The target was an arginyl tRNA synthetase N-terminal domain-containing protein from Candidatus Saccharibacteria.

Target sequence: MEQIISQVVKQLFDQDISVQLTRPDPKFGDFATNVALQLAKPLGKNPREIAETIAEKLRKQEEFSEVSVAGPGFINVKLSDQAVLNFLKERANDKARRSNSCN

Starting antibody Fv, with heavy (HC) and light (LC) chains each numbered sequentially: VH: QVQLQQSGAELVKPGASVKLSCTPSGFTITDYVVQWVKQRPEQGLEWIGRIDPEDGDIKYDPKFQGKATITADTSSNTAYLQLSSLTSEDTAVYYCASSRYLENYDTKEDYWGQGTTVTVSS VL: DIEMTQSPSSLGVSVGEKVTMSCKSSQNHFNNFYEEMQFAWYQQKPGQSPKLLIYWAMDRYSGVPDRFTGTGSGTDFTLTISSVKAEDLAVYYCQQDYSGLYTFGAGTKLELK

Structure prediction before any mutation:
Amino acid sequence: MEQIISQVVKQLFDQDISVQLTRPDPKFGDFATNVALQLAKPLGKNPREIAETIAEKLRKQEEFSEVSVAGPGFINVKLSDQAVLNFLKERANDKARRSNSCN
Amino acid sequence: QVQLQQSGAELVKPGASVKLSCTPSGFTITDYVVQWVKQRPEQGLEWIGRIDPEDGDIKYDPKFQGKATITADTSSNTAYLQLSSLTSEDTAVYYCASSRYLENYDTKEDYWGQGTTVTVSS
Amino acid sequence: DIEMTQSPSSLGVSVGEKVTMSCKSSQNHFNNFYEEMQFAWYQQKPGQSPKLLIYWAMDRYSGVPDRFTGTGSGTDFTLTISSVKAEDLAVYYCQQDYSGLYTFGAGTKLELK
């Protein structure tokens, strides 16, 4: 997830920044990042405006069902059902490969 | 105009209890987080506690545990602070304040009452 | 117990000067970015109730002039007044909200002249 957001930031602003995610209160989403606040000083822009620009691009990613901006410029994301299903399929495939190997 | 109206000044004896009220004009008190704040003469602000409307949770500063009881009543649209076992240390102005975040938690509403003076005289 | 340490305790300035005051929280463990930013500044003028100036550490409350700027997160917070006016005579309090427990600092008294 961090890599997707980091790539969007690089694409939009040509900034190499370490994107960190935390789990907020569930009402905000699955994950939250403060990357827009980190970008406010380098870009000389309002962090909430930066957050909306990033969020607009992130809403086009199929991994996210919801992208919102809250508070001083936190970006919140929810994983799409398809992203959750793909993650579960990858875990199931890993178990199947391990099971076959150990047998 | 939106405001919080607090009850009038109290002159009370040591050992007594007092119940202060905080009533909004223009909103429902139980839709807001209500905090209570103490300010002794020429001193700073001391947080007493708050009641959260989302889950009814009440939290107190440990210094006020057992001293203060915070309640809110929907039928009277009023928040209350009860102070028990009063001493001269309880002589102060007591403020109520109501706040909530609007959509997306980026905009805050914050309203303060005018304060209630409590004087504990021996 | 969380302690909020404000400095300086008082500050004498002339109209037009830039003023900076700080607040440090003893709480250094945060579960997420929202908790790091649940921080406010209040202004209290003589004989008046406190008024909210800044919330989310950096957001000006409705009606607050743009000469007031908040910065910081986590443990270190700063309030700056870019060009002090006579009406800014007040005591300034920081407040942190940590998991529903609020803590005020002791205040910074701004004195003109």
């Amino acid at each position: 997830m961090e890599q997707i957001i980091s790539q969007v930031v690089k694409q939009l602003f040509d900034q190499d920044i370490s994107v960190q995610l935390t789990r907020p209160d569930p009402k905000f989403g699955d994950f939250a990042t403060n990357v827009a606040l980190q970008l406010a000083k380098p870009l000389g822009k309002n962090p909430r405006e930066i957050a909306e620009t990033i969020a607009e691009k992130l809403r086009k990613q199929e991994e996210f069902s919801e992208v919102s901006v809250a508070g001083p410029g936190f970006i919140n994301v929810k994983l799409s059902d398809q992203a959750v299903l793909n993650f579960l399929k990858e875990r199931a495939n890993d178990k199947a490969r391990r099971s076959n190997s150990c047998n | 105009q939106v405001q919080l109206q607090q009850s009038g000044a109290e002159l009370v004896k040591p050992g007594a209890s007092v119940k202060l009220s905080c009533t909004p004009s223009g909103f429902t008190i139980t839709d807001y987080v209500v905090q209570w704040v103490k300010q002794r003469p020429e001193q700073g602000l001391e947080w007493i506690g708050r009641i959260d409307p989302e889950d009814g949770d009440i939290k107190y500063d440990p210094k006020f545990q057992g001293k203060a009881t915070i309640t809110a009543d929907t039928s009277s649209n009023t928040a209350y602070l009860q102070l028990s076992s009063l001493t001269s240390e309880d002589t102060a102005v007591y403020y109520c304040a109501s706040s909530r975040y609007l959509e997306n938690y980026d905009t805050k509403e914050d309203y303060w009452g005018q304060g209630t003076t409590v004087t504990v005289s021996s | 117990d969380i302690e909020m340490t404000q400095s300086p305790s008082s500050l004498g300035v002339s109209v037009g000067e830039k003023v900076t005051m700080s607040c440090k929280s003893s709480q250094n463990h945060f579960n997420n970015f929202y908790e790091e930013m649940q921080f406010a500044w209040y202004q209290q003028k003589p004989g008046q109730s406190p008024k909210l100036l800044i919330y989310w550490a950096m957001d000006r409350y409705s009606g607050v002039p743009d000469r007031f700027t908040g910065t910081g997160s986590g443990t270190d917070f700063t309030l700056t007044i870019s060009s002090v006016k006579a009406e800014d005579l007040a005591v300034y309090y920081c407040q942190q909200d940590y998991s529903g427990l609020y803590t005020f600092g002791a205040g910074t008294k701004l004195e003109l002249k």

All structures and binding changes were computed predictions, not laboratory measurements.

The first variant carried LC Phe33→Trp in CDR-L1, where the phenylalanine lay against target Gln20, Thr22, Thr33, Asn34 and Phe74. Relative to the starting design, predicted affinity was sharply lowered. No reliable binding pose emerged, suggesting that the larger indole did not fit a site that accommodated a phenyl ring. The starting sequence remained the working design.

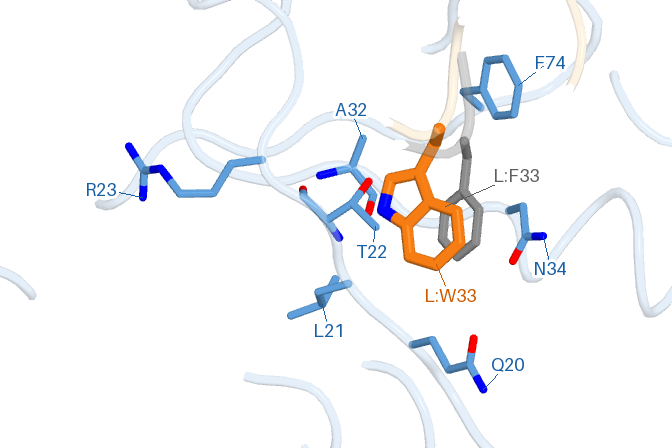
LC Phe33→Trp overlaid on the earlier pose near target Gln20, Thr22, Asn34 and Phe74, with the old side chain gray, the new one orange and target residues blue. Here and below, any dashes link polar atoms that lie close in one sampled model; the discussion ignores those that don't recur across predictions.

LC Met58→Ile changed a CDR-L2 residue that rested on target Pro72. The mutation rendered the antibody a more potent binder in the prediction. Isoleucine kept that contact, while LC Asp59 also reached target Pro72 and HC Tyr105 gained a backbone-to-backbone hydrogen bond with target Gly71. The shorter, branched side chain may have seated the binder more closely against this target loop. This variant became the working design.

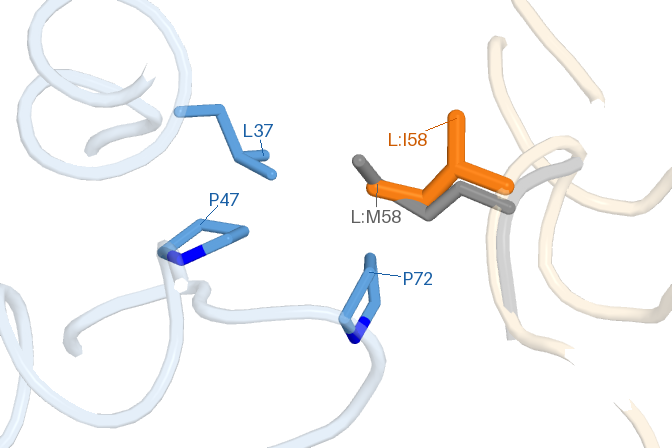
LC Met58→Ile beside target Leu37, Pro47 and Pro72.

HC Tyr105→Thr and LC Met37→Phe came together. The CDR-H3 tyrosine contacted target Lys27 and Phe28 and hydrogen-bonded to Lys27 and Gly71; the CDR-L1 methionine touched target Pro72 and Phe74. Checked in silico, the pair looked like a major downgrade and was dropped. The antibody could not be placed with confidence. Loss of the tyrosine ring, crowding by the new phenylalanine, or both could have been responsible.

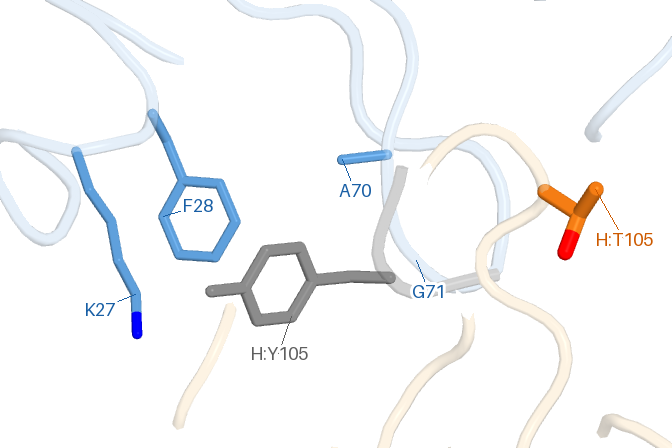
HC Tyr105→Thr overlaid on the earlier pose near target Lys27, Phe28, Ala70 and Gly71.

LC Tyr34→Met was combined with LC Met37→Pro. The CDR-L1 tyrosine sat among target Pro24, Phe28, Ala70 and Phe74 and hydrogen-bonded to Asn76, while the methionine met target Pro72 and Phe74. Against the target, this variant was predicted to perform far worse than the working design. Its bound arrangement was uncertain. Removing the aromatic ring may have cost packing, and proline may have distorted the loop, but the effects were not separable.

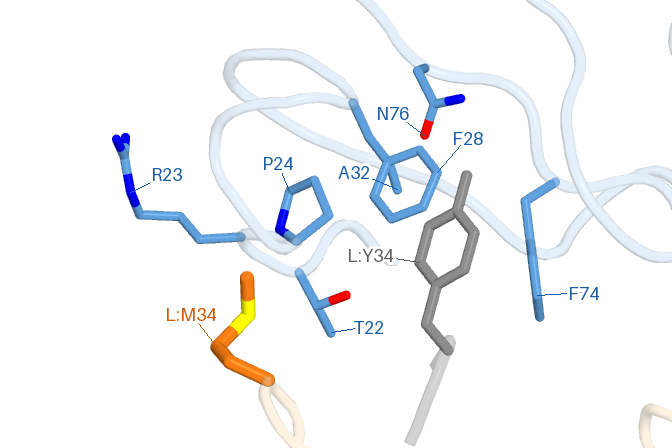
LC Tyr34→Met overlaid on the earlier pose near target Pro24, Phe28, Phe74 and Asn76.

LC Tyr34→Ser, made alone, replaced the same ring between target Pro24, Phe28, Ala70 and Phe74. With this mutation engineered in, the target was expected to find the antibody a looser partner. Serine touched only target Phe74, the bond to Asn76 was gone, and neighboring LC Phe33 lost its backbone hydrogen bond to target Thr22. A hydroxyl on so short a side chain apparently could not replace tyrosine's reach and surface. Tyrosine was retained.

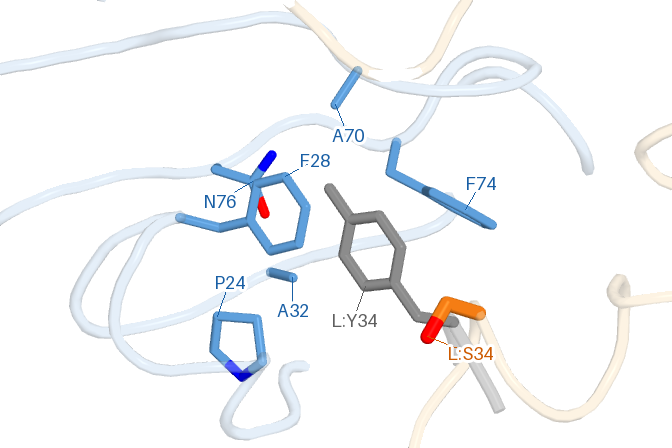
LC Tyr34→Ser with target Pro24, Phe28, Ala70, Phe74 and Asn76.

HC Asp106→Glu lengthened a CDR-H3 residue lying against target Arg48, and LC Tyr34→Ile replaced the ring that spanned target Pro24, Phe28, Ala70 and Phe74. With both mutations, affinity was predicted to decrease steeply, so neither was kept. No dependable complex was obtained. Isoleucine lacked both the flat ring and the hydroxyl, a plausible cause, although the glutamate could also have contributed.

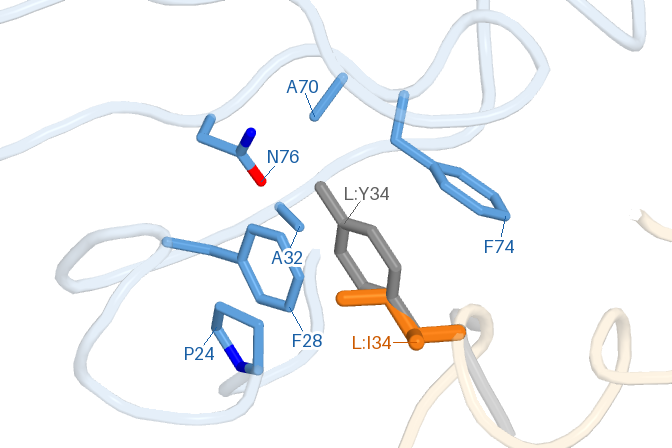
LC Tyr34→Ile overlaid on the earlier pose near target Pro24, Phe28, Phe74 and Asn76.

Next came LC Tyr34→Phe with LC Asp59→Thr, removing the hydroxyl that bonded to target Asn76 and the CDR-L2 carboxylate that formed a salt bridge with target Arg48. Relative to the working design, computed affinity was lowered. Phenylalanine held only target Phe28 and Phe74, and threonine grazed target Pro72. HC Asp106 picked up a salt bridge to target Arg48, but LC Asn32 left target Pro24 and LC Phe33 lost its bond to target Thr22. The hydroxyl may have helped position CDR-L1, though this pair alone could not show that.

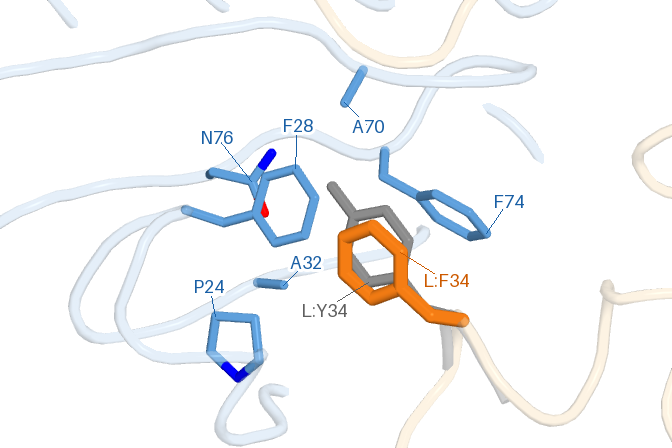
LC Tyr34→Phe with target Pro24, Phe28, Ala70, Phe74 and Asn76.

LC Asp59→Thr was then made alone, replacing the aspartate that paired with target Arg48 and touched Pro72. It left the binder about as potent as the working design in the prediction, and was not carried forward. Threonine only brushed target Pro72, but HC Asp106 again bridged to target Arg48, perhaps compensating, and LC Met37 reached target Leu37. This pointed to LC Tyr34→Phe as the likelier cause of the preceding loss.

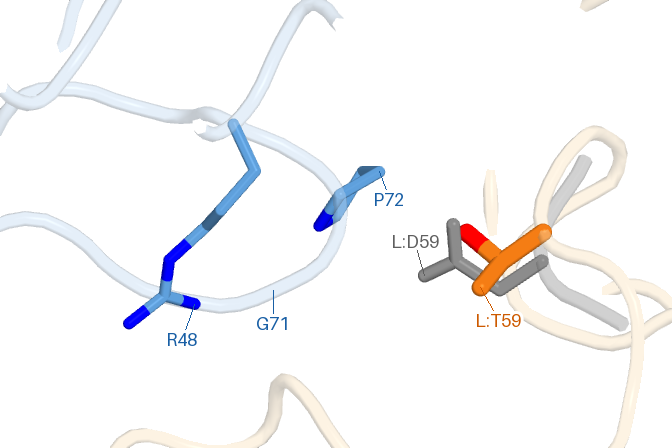
LC Asp59→Thr beside target Arg48, Gly71 and Pro72.

HC Asp106→Met and LC Asn32→Tyr replaced small polar residues that touched target Arg48 and Pro24, respectively. On computational checking, the combination looked like a severe downgrade and was set aside. The antibody adopted a different pose, with the methionine on target Phe28, Ala70 and Phe74 and the tyrosine on target Lys41. The added hydrophobic bulk may have favored this rearrangement at the expense of the original interface.

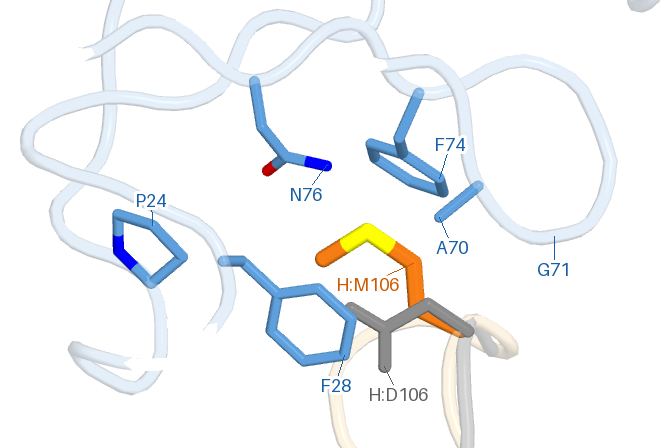
HC Asp106→Met near target Phe28, Ala70 and Phe74, with the old binder overlaid on the new pose.

LC Trp56→Ser changed the CDR-L2 residue that covered target Gly71, Pro72 and Phe74. This variant performed far worse than the working design in modelled binding. It yielded no trustworthy pose, probably because serine could not supply the broad nonpolar face that the indole presented to this patch. Tryptophan stayed.

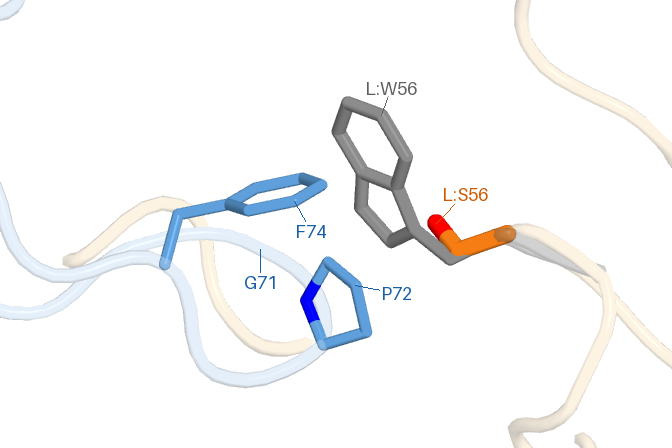
LC Trp56→Ser overlaid on the earlier pose near target Gly71, Pro72 and Phe74.

HC Tyr105→Ser was paired with LC Phe33→Arg. The tyrosine engaged target Lys27, Phe28 and Gly71, and the phenylalanine nestled among target Gln20, Thr22, Thr33, Asn34 and Phe74. Once both were built in, the target was predicted to find the antibody a much looser partner. No convincing placement remained. Losing either ring, or pushing a charge into the phenylalanine's site, could have explained this, and both mutations were discarded.

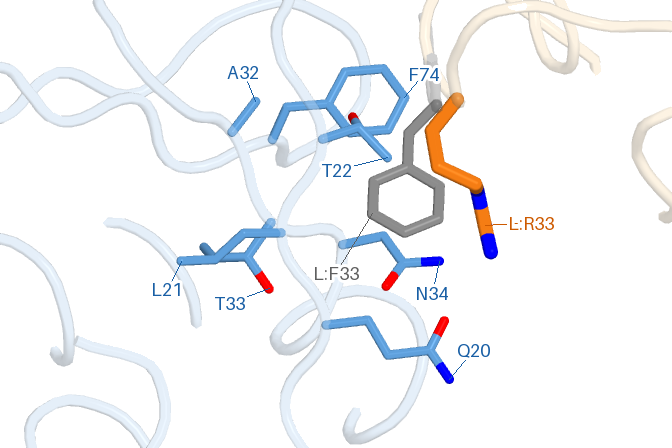
LC Phe33→Arg overlaid on the earlier pose near target Gln20, Thr22, Thr33, Asn34 and Phe74.

HC Asn104→Gln and LC Asp59→Asn altered a CDR-H3 residue bonded backbone-to-backbone with target Gly71 and the aspartate contacting target Arg48 and Pro72. Given these mutations, affinity was expected to decrease, and the working design stood. Glutamine made no consistent contact, while the new asparagine traded the salt bridge for a hydrogen bond to the target Gly71 backbone. HC Tyr101 also bonded there and HC Glu103 met target Phe28 and Ala70, but HC Tyr105 lost its hold on target Lys27 and Phe28. CDR-H3 seemed to have shifted unfavorably, though neither mutation could be singled out.

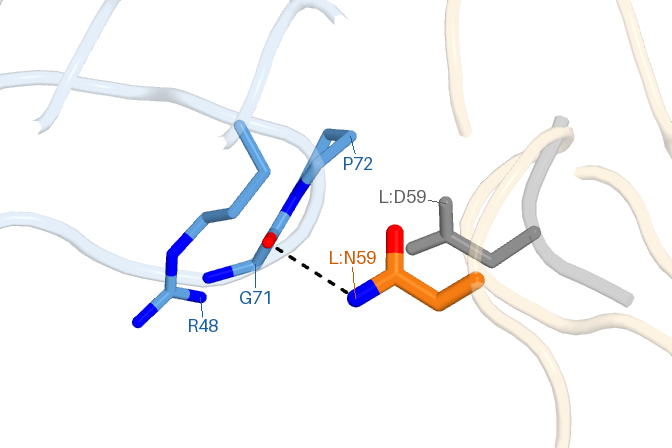
LC Asp59→Asn beside target Arg48, Gly71 and Pro72.

LC Asn32→Phe and LC Trp56→Tyr were considered together. The asparagine touched target Pro24, and the tryptophan lay over target Gly71, Pro72 and Phe74. Predicted affinity fell far below that of the working design. With no credible pose, contacts could not explain the loss. Phenylalanine may have been too bulky, or tyrosine too small to stand in for the indole.

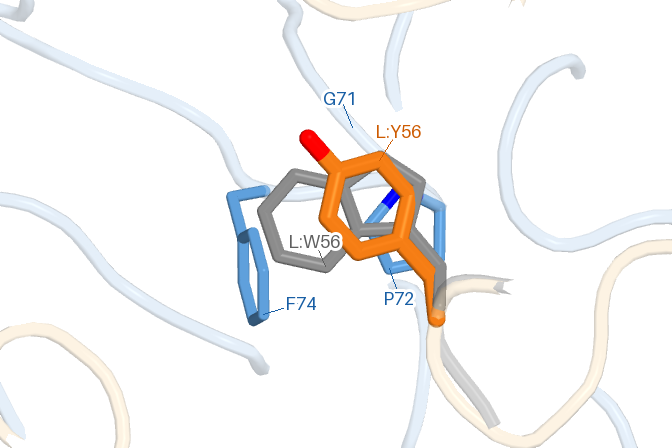
LC Trp56→Tyr overlaid on the earlier pose near target Gly71, Pro72 and Phe74.

HC Tyr105→Phe removed just the hydroxyl from the residue that leaned on target Lys27 and Phe28 and hydrogen-bonded to Lys27 and Gly71. The mutation was predicted to render the binder less potent and was not adopted. The ring contacts and the backbone bond survived, but the hydrogen bond to target Lys27 disappeared, suggesting that this polar link mattered in addition to the packing.

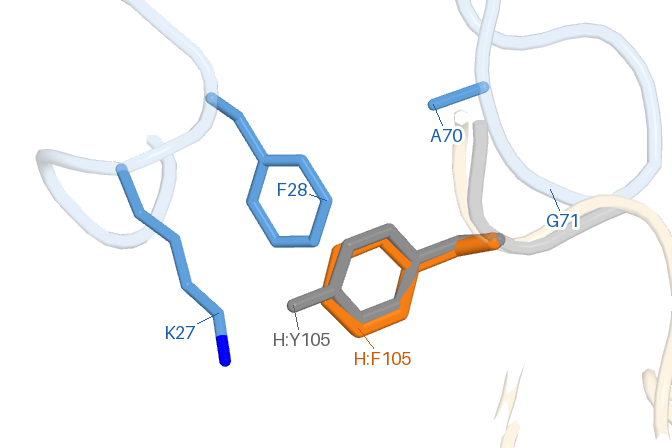
HC Tyr105→Phe with target Lys27, Phe28, Ala70 and Gly71.

HC Asp106→Gln was combined with LC Asn31→Arg. The aspartate rested against target Arg48, while the CDR-L1 asparagine only skimmed target Thr22 and Arg23. Checked in silico, this looked like an upgrade, and it became the working design. Glutamine hydrogen-bonded to target Arg48 through both backbone and side chain, bonded to the target Val69 backbone, and lay along target Arg48, Ala70 and Gly71. The arginine stayed peripheral, brushing target Thr22, Arg23 and Asp25. HC Asn104 gained contact with target Ala70 and LC Met37 with target Leu37, whereas HC Tyr105 lost its bond to target Gly71 and LC Asp59 left target Pro72. The longer, neutral amide, able to both donate and accept hydrogen bonds, offered a plausible explanation, but neither mutation was tested alone.

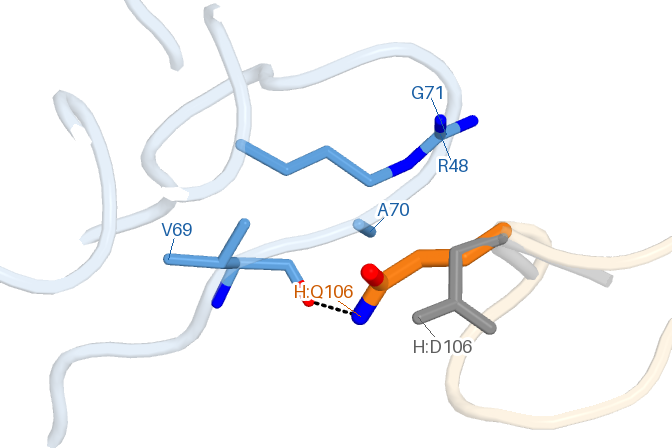
HC Asp106→Gln with target Arg48, Val69, Ala70 and Gly71.

The best design overall carried LC Met58→Ile, HC Asp106→Gln and LC Asn31→Arg. It was predicted to bind far better than the starting design, with moderate confidence in the modelled interface.

Final sequence: VH: QVQLQQSGAELVKPGASVKLSCTPSGFTITDYVVQWVKQRPEQGLEWIGRIDPEDGDIKYDPKFQGKATITADTSSNTAYLQLSSLTSEDTAVYYCASSRYLENYQTKEDYWGQGTTVTVSS VL: DIEMTQSPSSLGVSVGEKVTMSCKSSQNHFRNFYEEMQFAWYQQKPGQSPKLLIYWAIDRYSGVPDRFTGTGSGTDFTLTISSVKAEDLAVYYCQQDYSGLYTFGAGTKLELK

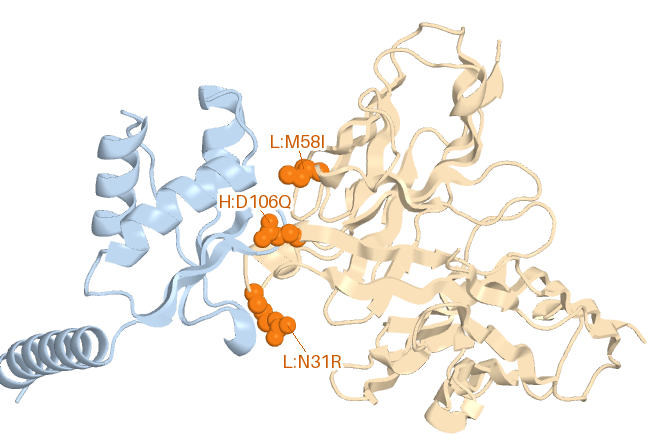
The final complex, with the target pale blue, the binder pale orange and side chains that differ from the start as orange spheres.

The predictions favored a binder that covered target Pro24, Phe28, Pro72 and Phe74 with closely fitted aromatic and nonpolar side chains. That meant phenylalanine rather than the larger tryptophan at LC 33, tryptophan at LC 56, and isoleucine over methionine at LC 58. LC Met37 also lay on this patch, though it was never changed alone. Tyrosine was preferred at LC 34 and HC 105, where the rings packed and the hydroxyls reached target Asn76 and Lys27, respectively.

Around this core, the favored design supplied polar partners: HC Glu54 for target Lys27, the HC Asn104 backbone for target Gly71, and HC Gln106, introduced alongside LC Arg31, for target Arg48 and Val69. The salt bridge from LC Asp59 appeared dispensable when HC Asp106 could take it over. The predictions argued against shrinking the core aromatics, removing the tyrosine hydroxyls or enlarging LC Phe33, and, less certainly because they came only in pairs, against bulky rings at LC 32.